# Mutating a nanobody against a DUF3227 domain-containing protein

Target, a DUF3227 domain-containing protein from the TACK group: MEYSTLRKVIKDSIESGLSVLGDGPKDAIITHFLKRYRLRSLEDVAEYSKEFEEFLKLVFGAGAMYLLKAIVKKMFENLDLEYISTEMSFSEAVSEVRKMVKPIR

Starting nanobody, numbered sequentially along the chain: QVQLQESGGGLVQAGGSLRLSCAVSGSISNLLSVGWYRQAPGKQREFVASISTRGTTRYRDSVKGRFTISRDNAKNTVYLQMNSLKPEDTAVYYCNAIVENPVIPIIDDEYWGQGTQVTVSS

Backbone model:
Amino acid sequence: MEYSTLRKVIKDSIESGLSVLGDGPKDAIITHFLKRYRLRSLEDVAEYSKEFEEFLKLVFGAGAMYLLKAIVKKMFENLDLEYISTEMSFSEAVSEVRKMVKPIR
Amino acid sequence: QVQLQESGGGLVQAGGSLRLSCAVSGSISNLLSVGWYRQAPGKQREFVASISTRGTTRYRDSVKGRFTISRDNAKNTVYLQMNSLKPEDTAVYYCNAIVENPVIPIIDDEYWGQGTQVTVSS
Repeated sequence: MEYSTLRKVIKDSIESGLSVLGDGPKDAIITHFLKRYRLRSLEDVAEYSKEFEEFLKLVFGAGAMYLLKAIVKKMFENLDLEYISTEMSFSEAVSEVRKMVKPIR
Repeated sequence: QVQLQESGGGLVQAGGSLRLSCAVSGSISNLLSVGWYRQAPGKQREFVASISTRGTTRYRDSVKGRFTISRDNAKNTVYLQMNSLKPEDTAVYYCNAIVENPVIPIIDDEYWGQGTQVTVSS
């Protein structure tokens, strides 16, 4: 898998997972996250997964866990992977799927 | 209110070096990060580098290994050391601060300096 494909999968999975909040709240969360961490796109979460996890915890407190798990589930579905739903954090899940990226020559 | 004052711009030949300074003053107790952006005529403003108050740095790929961002906490000043300068680095460089809102912490305020010109001749 190309790294650019993984970056797009991460972006799409975040948008899908946050859509349960409605388009307004989803767009606000994304806008404020990107501003806070000086990022151009949710694709950058491939390198900043801990920051995204921290931001959702800032906004939702304990409720962030449910959103983060929904996003991880979407990410594994989009990669045709079996999702084991229990103990993997969002940043651990991103680290795991990055291992599927082909080395650049 | 937060004020940002850039300095250190100028004219330099390709391969040369400059150090930009951003002095940060005002209500800075909730400062999260300071960054550098640049804009060449007719182009979009682009991210160059940033440093958080915790010391985490980030760089645009095209400047990695050539530019170094650092912070002097005693002076509340952020530096951008620019080495191996190329003509494509020619731009107005802007300092930017992200400050956490003291009332609603997830809503951050953004402040910009006036910019300093960097010109790299071939």

All structures and binding outcomes here are computed predictions, not measurements.

## G35Q

Binder G35, in CDR1, grazes target R38. Does G35Q make the binder stickier?

Result: No, it is predicted to be far less sticky. No reliable binding pose emerges, perhaps because glutamine needs room that is unavailable beside target R38.

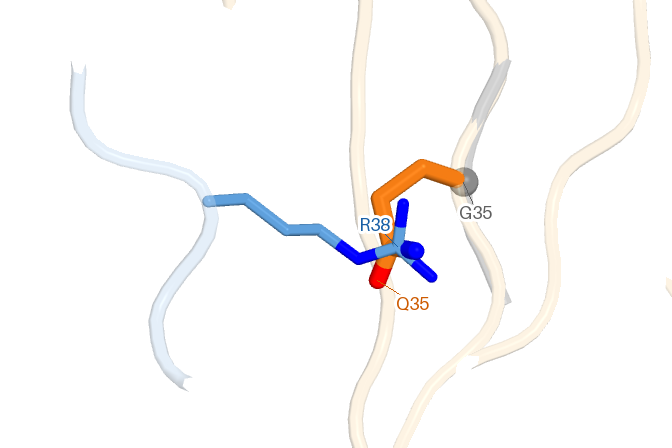
G35Q overlaid on the earlier pose near target R38, with the old residue gray, the new one orange and the target blue. These views use one predicted model apiece and draw its polar contacts as dashes; a bond that most other predictions lack is treated as absent in the text.

## S50D

Binder S50, in CDR2, only brushes target R38. Would S50D make binding worse or better?

Result: Neither, by prediction. D50 forms a salt bridge with target R38, but binder framework residue Y37 trades its hydrogen bond to that arginine for packing. The gain and loss may cancel.

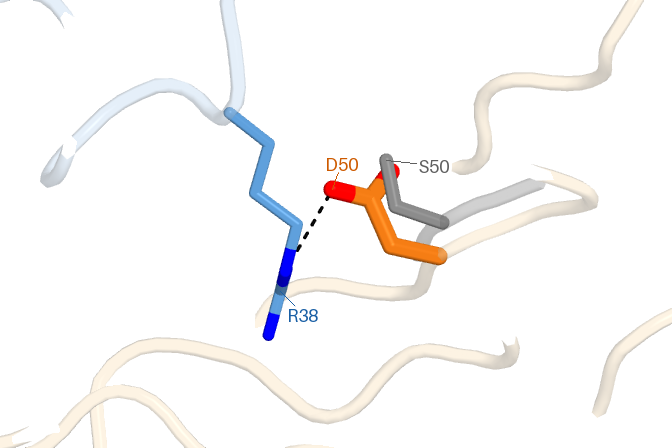
S50D beside target R38.

## D108S

Binder D108, in CDR3, forms a salt bridge with target R36. Is complex formation favoured or disfavoured by D108S?

Result: Strongly favoured in the model, so this variant becomes the incumbent. S108 rests against target R36, and binder F47 leaves target R38. The contacts do not explain the gain, though binder E100 already pairs with R36 and a second acid may be costly to bury.

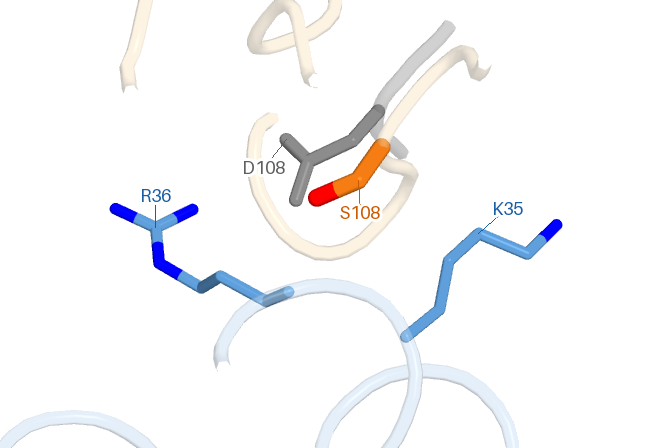
D108S with target K35 and R36.

## S33Y

Binder S33, in CDR1, makes hydrogen bonds with target R38, including through backbone. How should S33Y rank against the incumbent?

Result: Far below it in predicted binding. Y33 lies against target Y37 and R38, and the pose moves. Binder S52 and R54 reach target E51, but binder R58 loses hydrogen bonds to target Y37, R38 and Y48. The rigid ring may push the binder out of register.

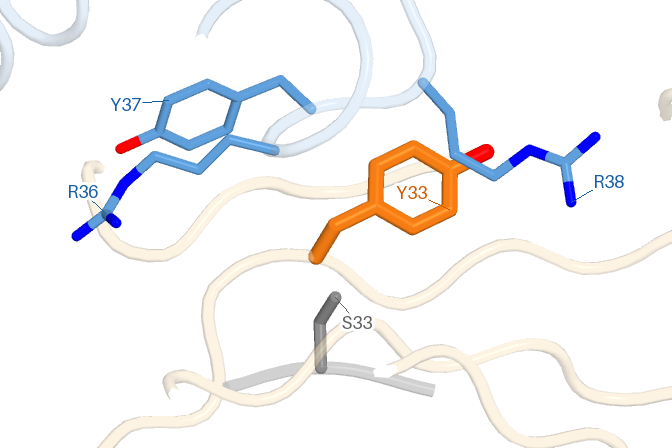
S33Y with target R36, Y37 and R38.

## S33D+T53S+I98V

Binder S33 hydrogen-bonds to target R38, I98 in CDR3 presses against it, and T53 in CDR2 has no lasting contact. Could S33D+T53S+I98V boost affinity?

Result: Yes, a boost is predicted, and this is the new incumbent. D33 meets target Y37, S53 grazes it, and V98 spans target R36 and R38. Binder S52 now touches target Y37 and hydrogen-bonds to target E51, while binder R54 nears the like-charged target K50. Binder N96 loses a backbone hydrogen bond to target R38, and I107 leaves target H32. Closer CDR2 engagement may explain the gain, but this variant cannot separate the mutations.

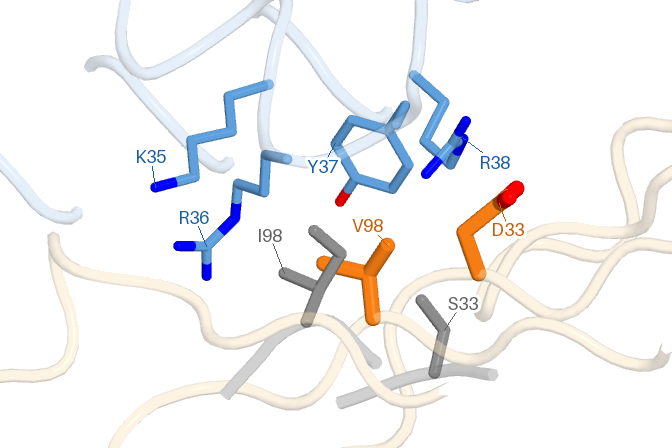
I98V and S33D with target K35, R36, Y37 and R38.

## D33T+S50Y+T56V

Binder D33 contacts target Y37, and S50 skims target Y48. T56, in CDR2, sits against target E47 and Y48 and hydrogen-bonds to E51. Does D33T+S50Y+T56V make the binder stickier?

Result: No, it is expected to be much less sticky. The model finds no convincing complex. Crowding by tyrosine or loss of the T56 hydroxyl could contribute, but neither is isolated.

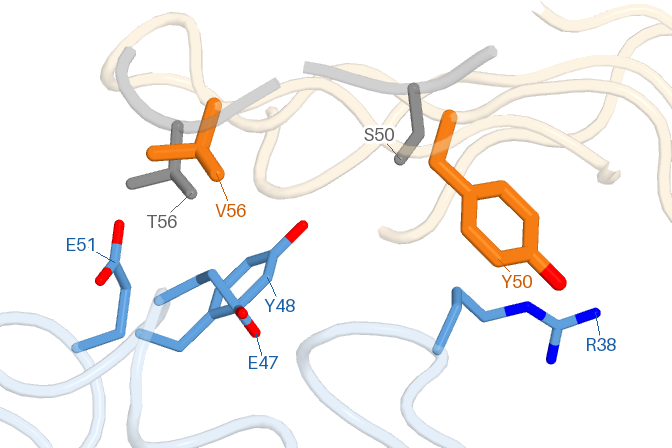
T56V and S50Y with target R38, E47, Y48 and E51.

## T56S

Binder T56 combines packing against target E47 and Y48 with a hydrogen bond to E51. Would T56S bind worse or better?

Result: Far worse, by prediction. S56 holds no stable contact, binder D33 and S52 leave target Y37, and S52 loses its bond to target E51. Serine keeps the hydroxyl, so threonine's methyl group probably helps seat the loop.

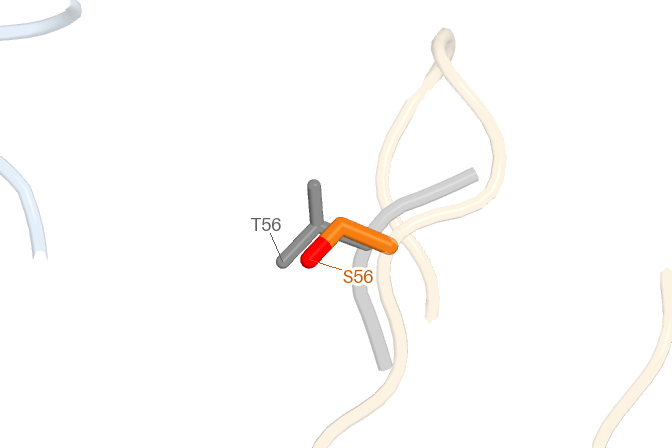
T56S, with the old binder overlaid on the new pose.

## S53T

Binder S53 lightly touches target Y37. Is complex formation favoured or disfavoured by S53T, which restores the starting residue?

Result: Strongly disfavoured in the model. T53 has no persistent contact. Binder D33 and S52 again leave target Y37, and S52 releases target E51, although CDR3 gains contacts with target H32 and R38. Serine therefore matters in this background, possibly because an extra methyl obstructs the approach of CDR2.

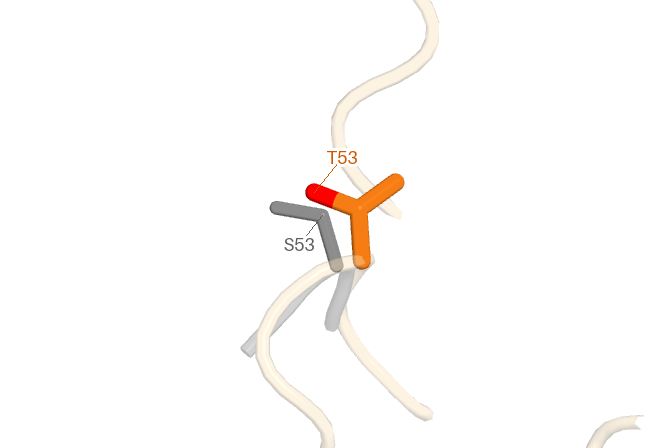
S53T, with the old binder overlaid on the new pose.

## R54L

Binder R54, in CDR2, lies against target E51 and E54, forming a salt bridge with E54 but sitting near the positive K50. How should R54L rank against the incumbent?

Result: Above it in predicted binding, making it the new incumbent. L54 nestles against target K50, E51 and E54, and binder R58 gains contact with target L39. Leucine plausibly removes repulsion while covering the hydrocarbon portions of these charged side chains.

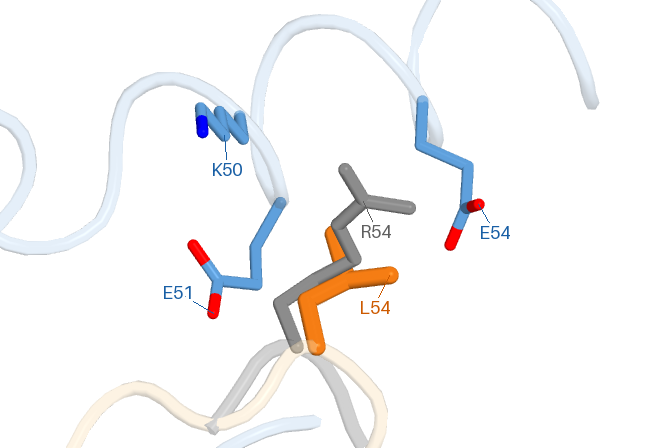
R54L with target K50, E51 and E54.

## L54F

Binder L54 covers target K50, E51 and E54. Could L54F boost affinity?

Result: No, predicted binding stays level, and leucine is kept. F54 touches the same residues, and binder T56 regains target E47. Either nonpolar side chain seems to suit this patch.

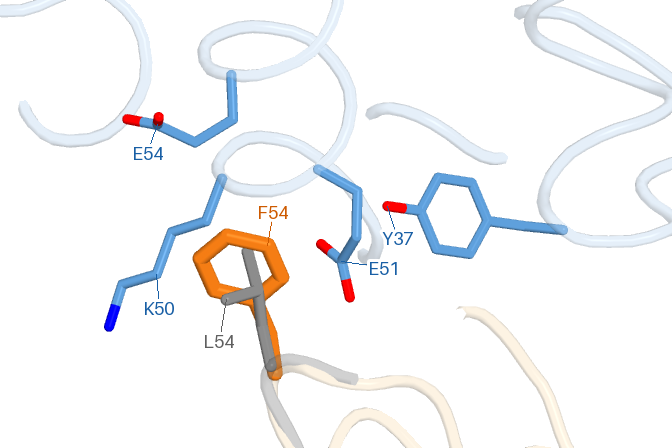
L54F with target Y37, K50, E51 and E54.

## P105L

Binder P105, in CDR3, touches target L58 and makes a backbone hydrogen bond to target R36. Does P105L make the binder stickier?

Result: No, it is modelled as about equally sticky. L105 keeps both interactions, suggesting that neither requires proline's ring.

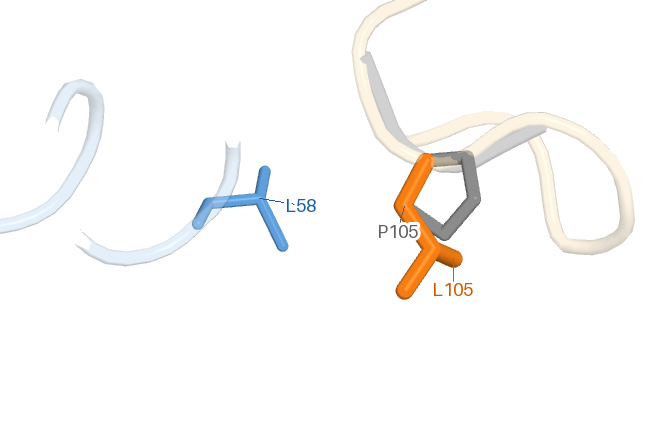
P105L beside target L58.

## I106F

Binder I106, in CDR3, fits against target H32, F55 and V59. Would I106F make binding worse or better?

Result: Neither, as computed. F106 retains only target F55, and binder R58 leaves target L39. Aromatic packing may offset the lost contacts.

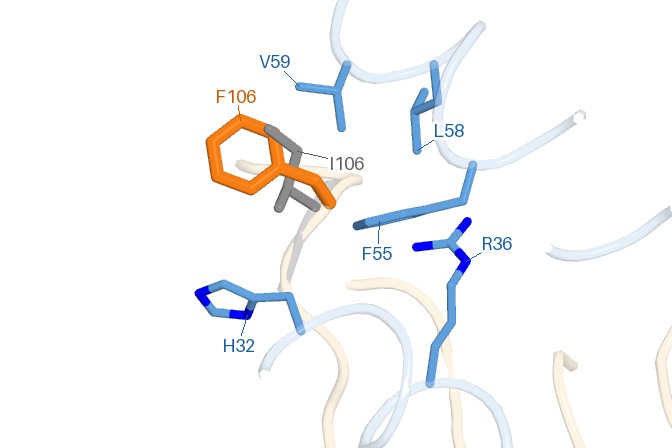
I106F with target H32, R36, F55, L58 and V59.

## L32E

Binder L32, in CDR1, leans on target R36. Is complex formation favoured or disfavoured by L32E?

Result: Heavily disfavoured, by prediction. E32 keeps the contact and adds a salt bridge to R36. However, binder L54 leaves target E54, binder R58 loses its hydrogen bond to target Y48, and binder N96 stops packing against target R38. The new charge pair apparently cannot repay the wider disruption.

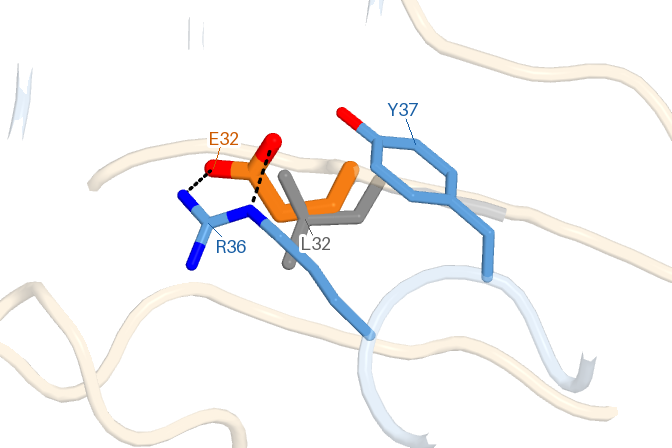
L32E with target R36 and Y37.

## R58L

Binder R58, in CDR2, hydrogen-bonds to target Y48 and the R38 backbone, and lies along L39 and Y48. How should R58L rank against the incumbent?

Result: Far below it in modelled binding. No dependable pose is found. Leucine lacks arginine's reach and side-chain hydrogen-bond donors, which probably help position the binder.

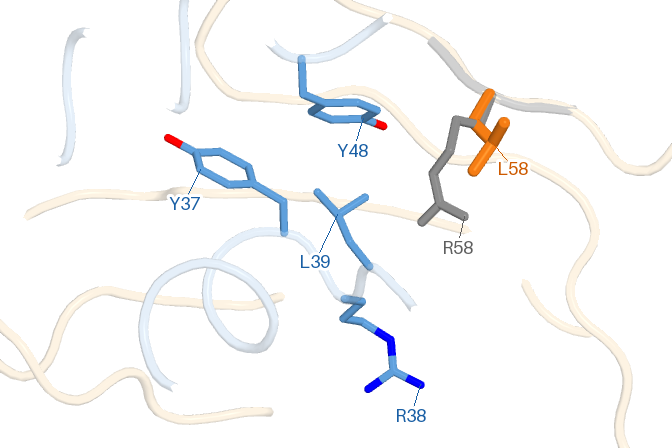
R58L overlaid on the earlier pose, with target Y37, R38, L39 and Y48.

## L54K

Binder L54 rests on target K50, E51 and E54. Could L54K boost affinity?

Result: No, a large drop is predicted. K54 only brushes target E54. Binder D33 switches from target Y37 to a salt bridge with target R38, and binder S52 loses target Y37 and E51. Repulsion from target K50 is a likely cause, consistent with leucine also outperforming arginine.

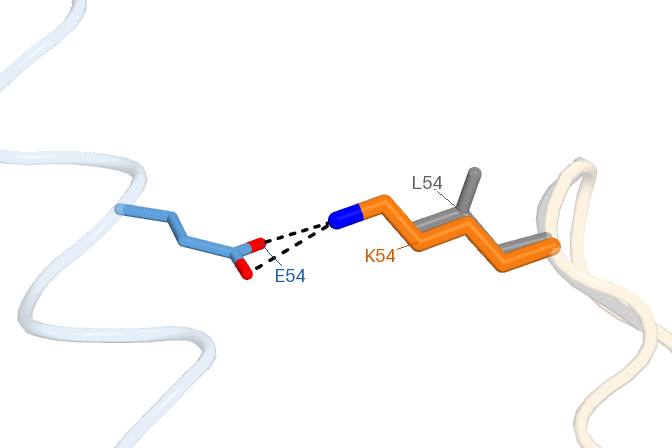
L54K near target E54, with the old binder overlaid on the new pose.

## L32R

Binder L32 offers a nonpolar surface to target R36. Does L32R make the binder stickier?

Result: No, it is predicted to be far less sticky. The binder cannot be placed with confidence. The two arginines may repel, and since glutamate also fares badly, this position seems to prefer nonpolar packing to either charge.

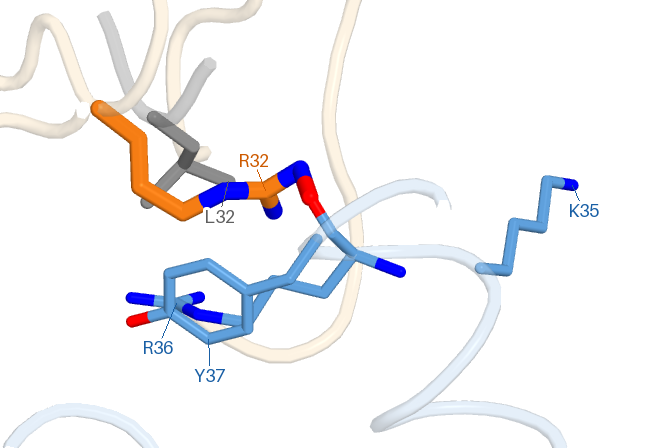
L32R with target K35, R36 and Y37.

## S108R

In the incumbent, binder S108 just reaches target K35 and R36. Would S108R bind worse or better?

Result: Much worse in the model, with no trustworthy pose. Arginine probably brings crowding and repulsion to this positive patch. As serine also beats aspartate, a small neutral residue appears to fit best.

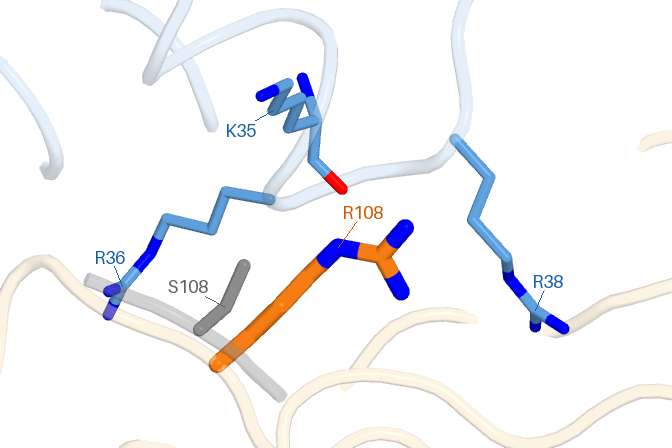
S108R with target K35, R36 and R38.

## E100Y

Binder E100, in CDR3, lies against target R36 and forms a salt bridge with it. Is complex formation favoured or disfavoured by E100Y?

Result: Disfavoured, as computed. Y100 contacts target L58 instead, and binder N96 and V98 lose their packing against target R38. Binder D33 pairs with R38, and I106 gains backbone hydrogen bonds to target H32 and R36, but these seem too little to replace the lost salt bridge and packing.

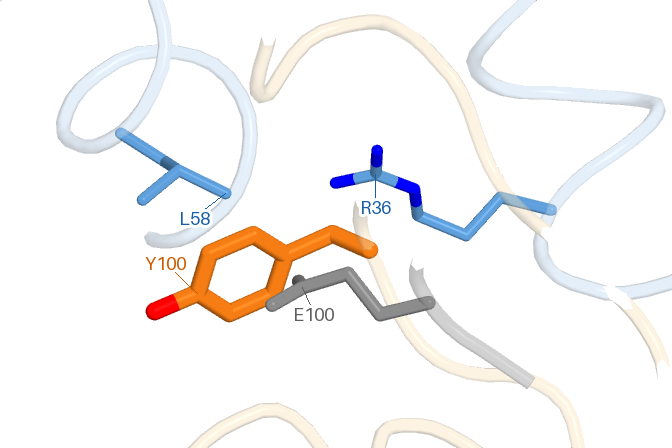
E100Y with target R36 and L58.

## D33M

Binder D33 sits against target Y37. How should D33M rank against the incumbent?

Result: Level with it in predicted binding, so aspartate stays. M33 touches target Y37 and Y48. Binder R58 exchanges its hydrogen bonds to target R38 and Y48 for salt bridges with target D44 and E47, near the like-charged R7. These changes may balance, and a negative charge at binder position 33 appears dispensable.

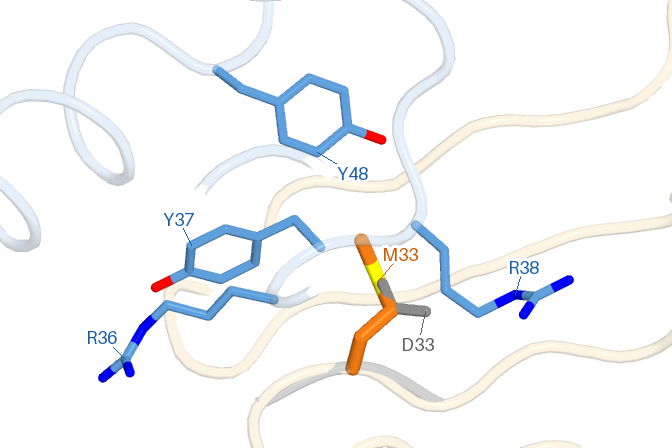
D33M with target R36, Y37, R38 and Y48.

## The overall best design

The best design carries S33D+T53S+R54L+I98V+D108S. Its interface is confidently modelled, and it is predicted to bind far better than the starting nanobody.

Its sequence: QVQLQESGGGLVQAGGSLRLSCAVSGSISNLLDVGWYRQAPGKQREFVASISSLGTTRYRDSVKGRFTISRDNAKNTVYLQMNSLKPEDTAVYYCNAVVENPVIPIISDEYWGQGTQVTVSS

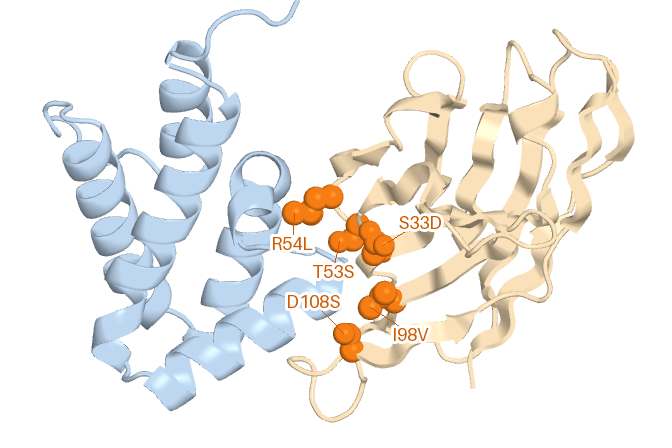
The whole complex, with the target pale blue, the binder pale orange and side chains that differ from the start as orange spheres.

## What this target wants from a binder

The predictions favour a binder that surrounds target R36 and R38. Target R36 takes nonpolar packing from binder L32 and V98, a salt bridge from E100 and a backbone hydrogen bond from P105, with small, neutral S108 alongside. Target R38 takes hydrogen bonds from binder Y37, R58 and N96, and a salt bridge from E110.

They also favour CDR2 seated closely against target Y37 and the helical surface from Y48 to E54. On the binder, this means hydroxyls at S52 and T56 for target E51, threonine's methyl at 56, a small serine at 53, and leucine or phenylalanine at 54. There is more latitude near target F55, L58 and V59, where binder positions 105 and 106 each accept another nonpolar residue.

In the binder, the predictions argue against charge at 32 or 108, positive charge at 54, tyrosine at 33, bulk at 35, and removing the polar ends of R58 or E100. An extra salt bridge is no guarantee of better predicted binding, since even on this highly charged surface several positions do best with a neutral side chain of suitable size.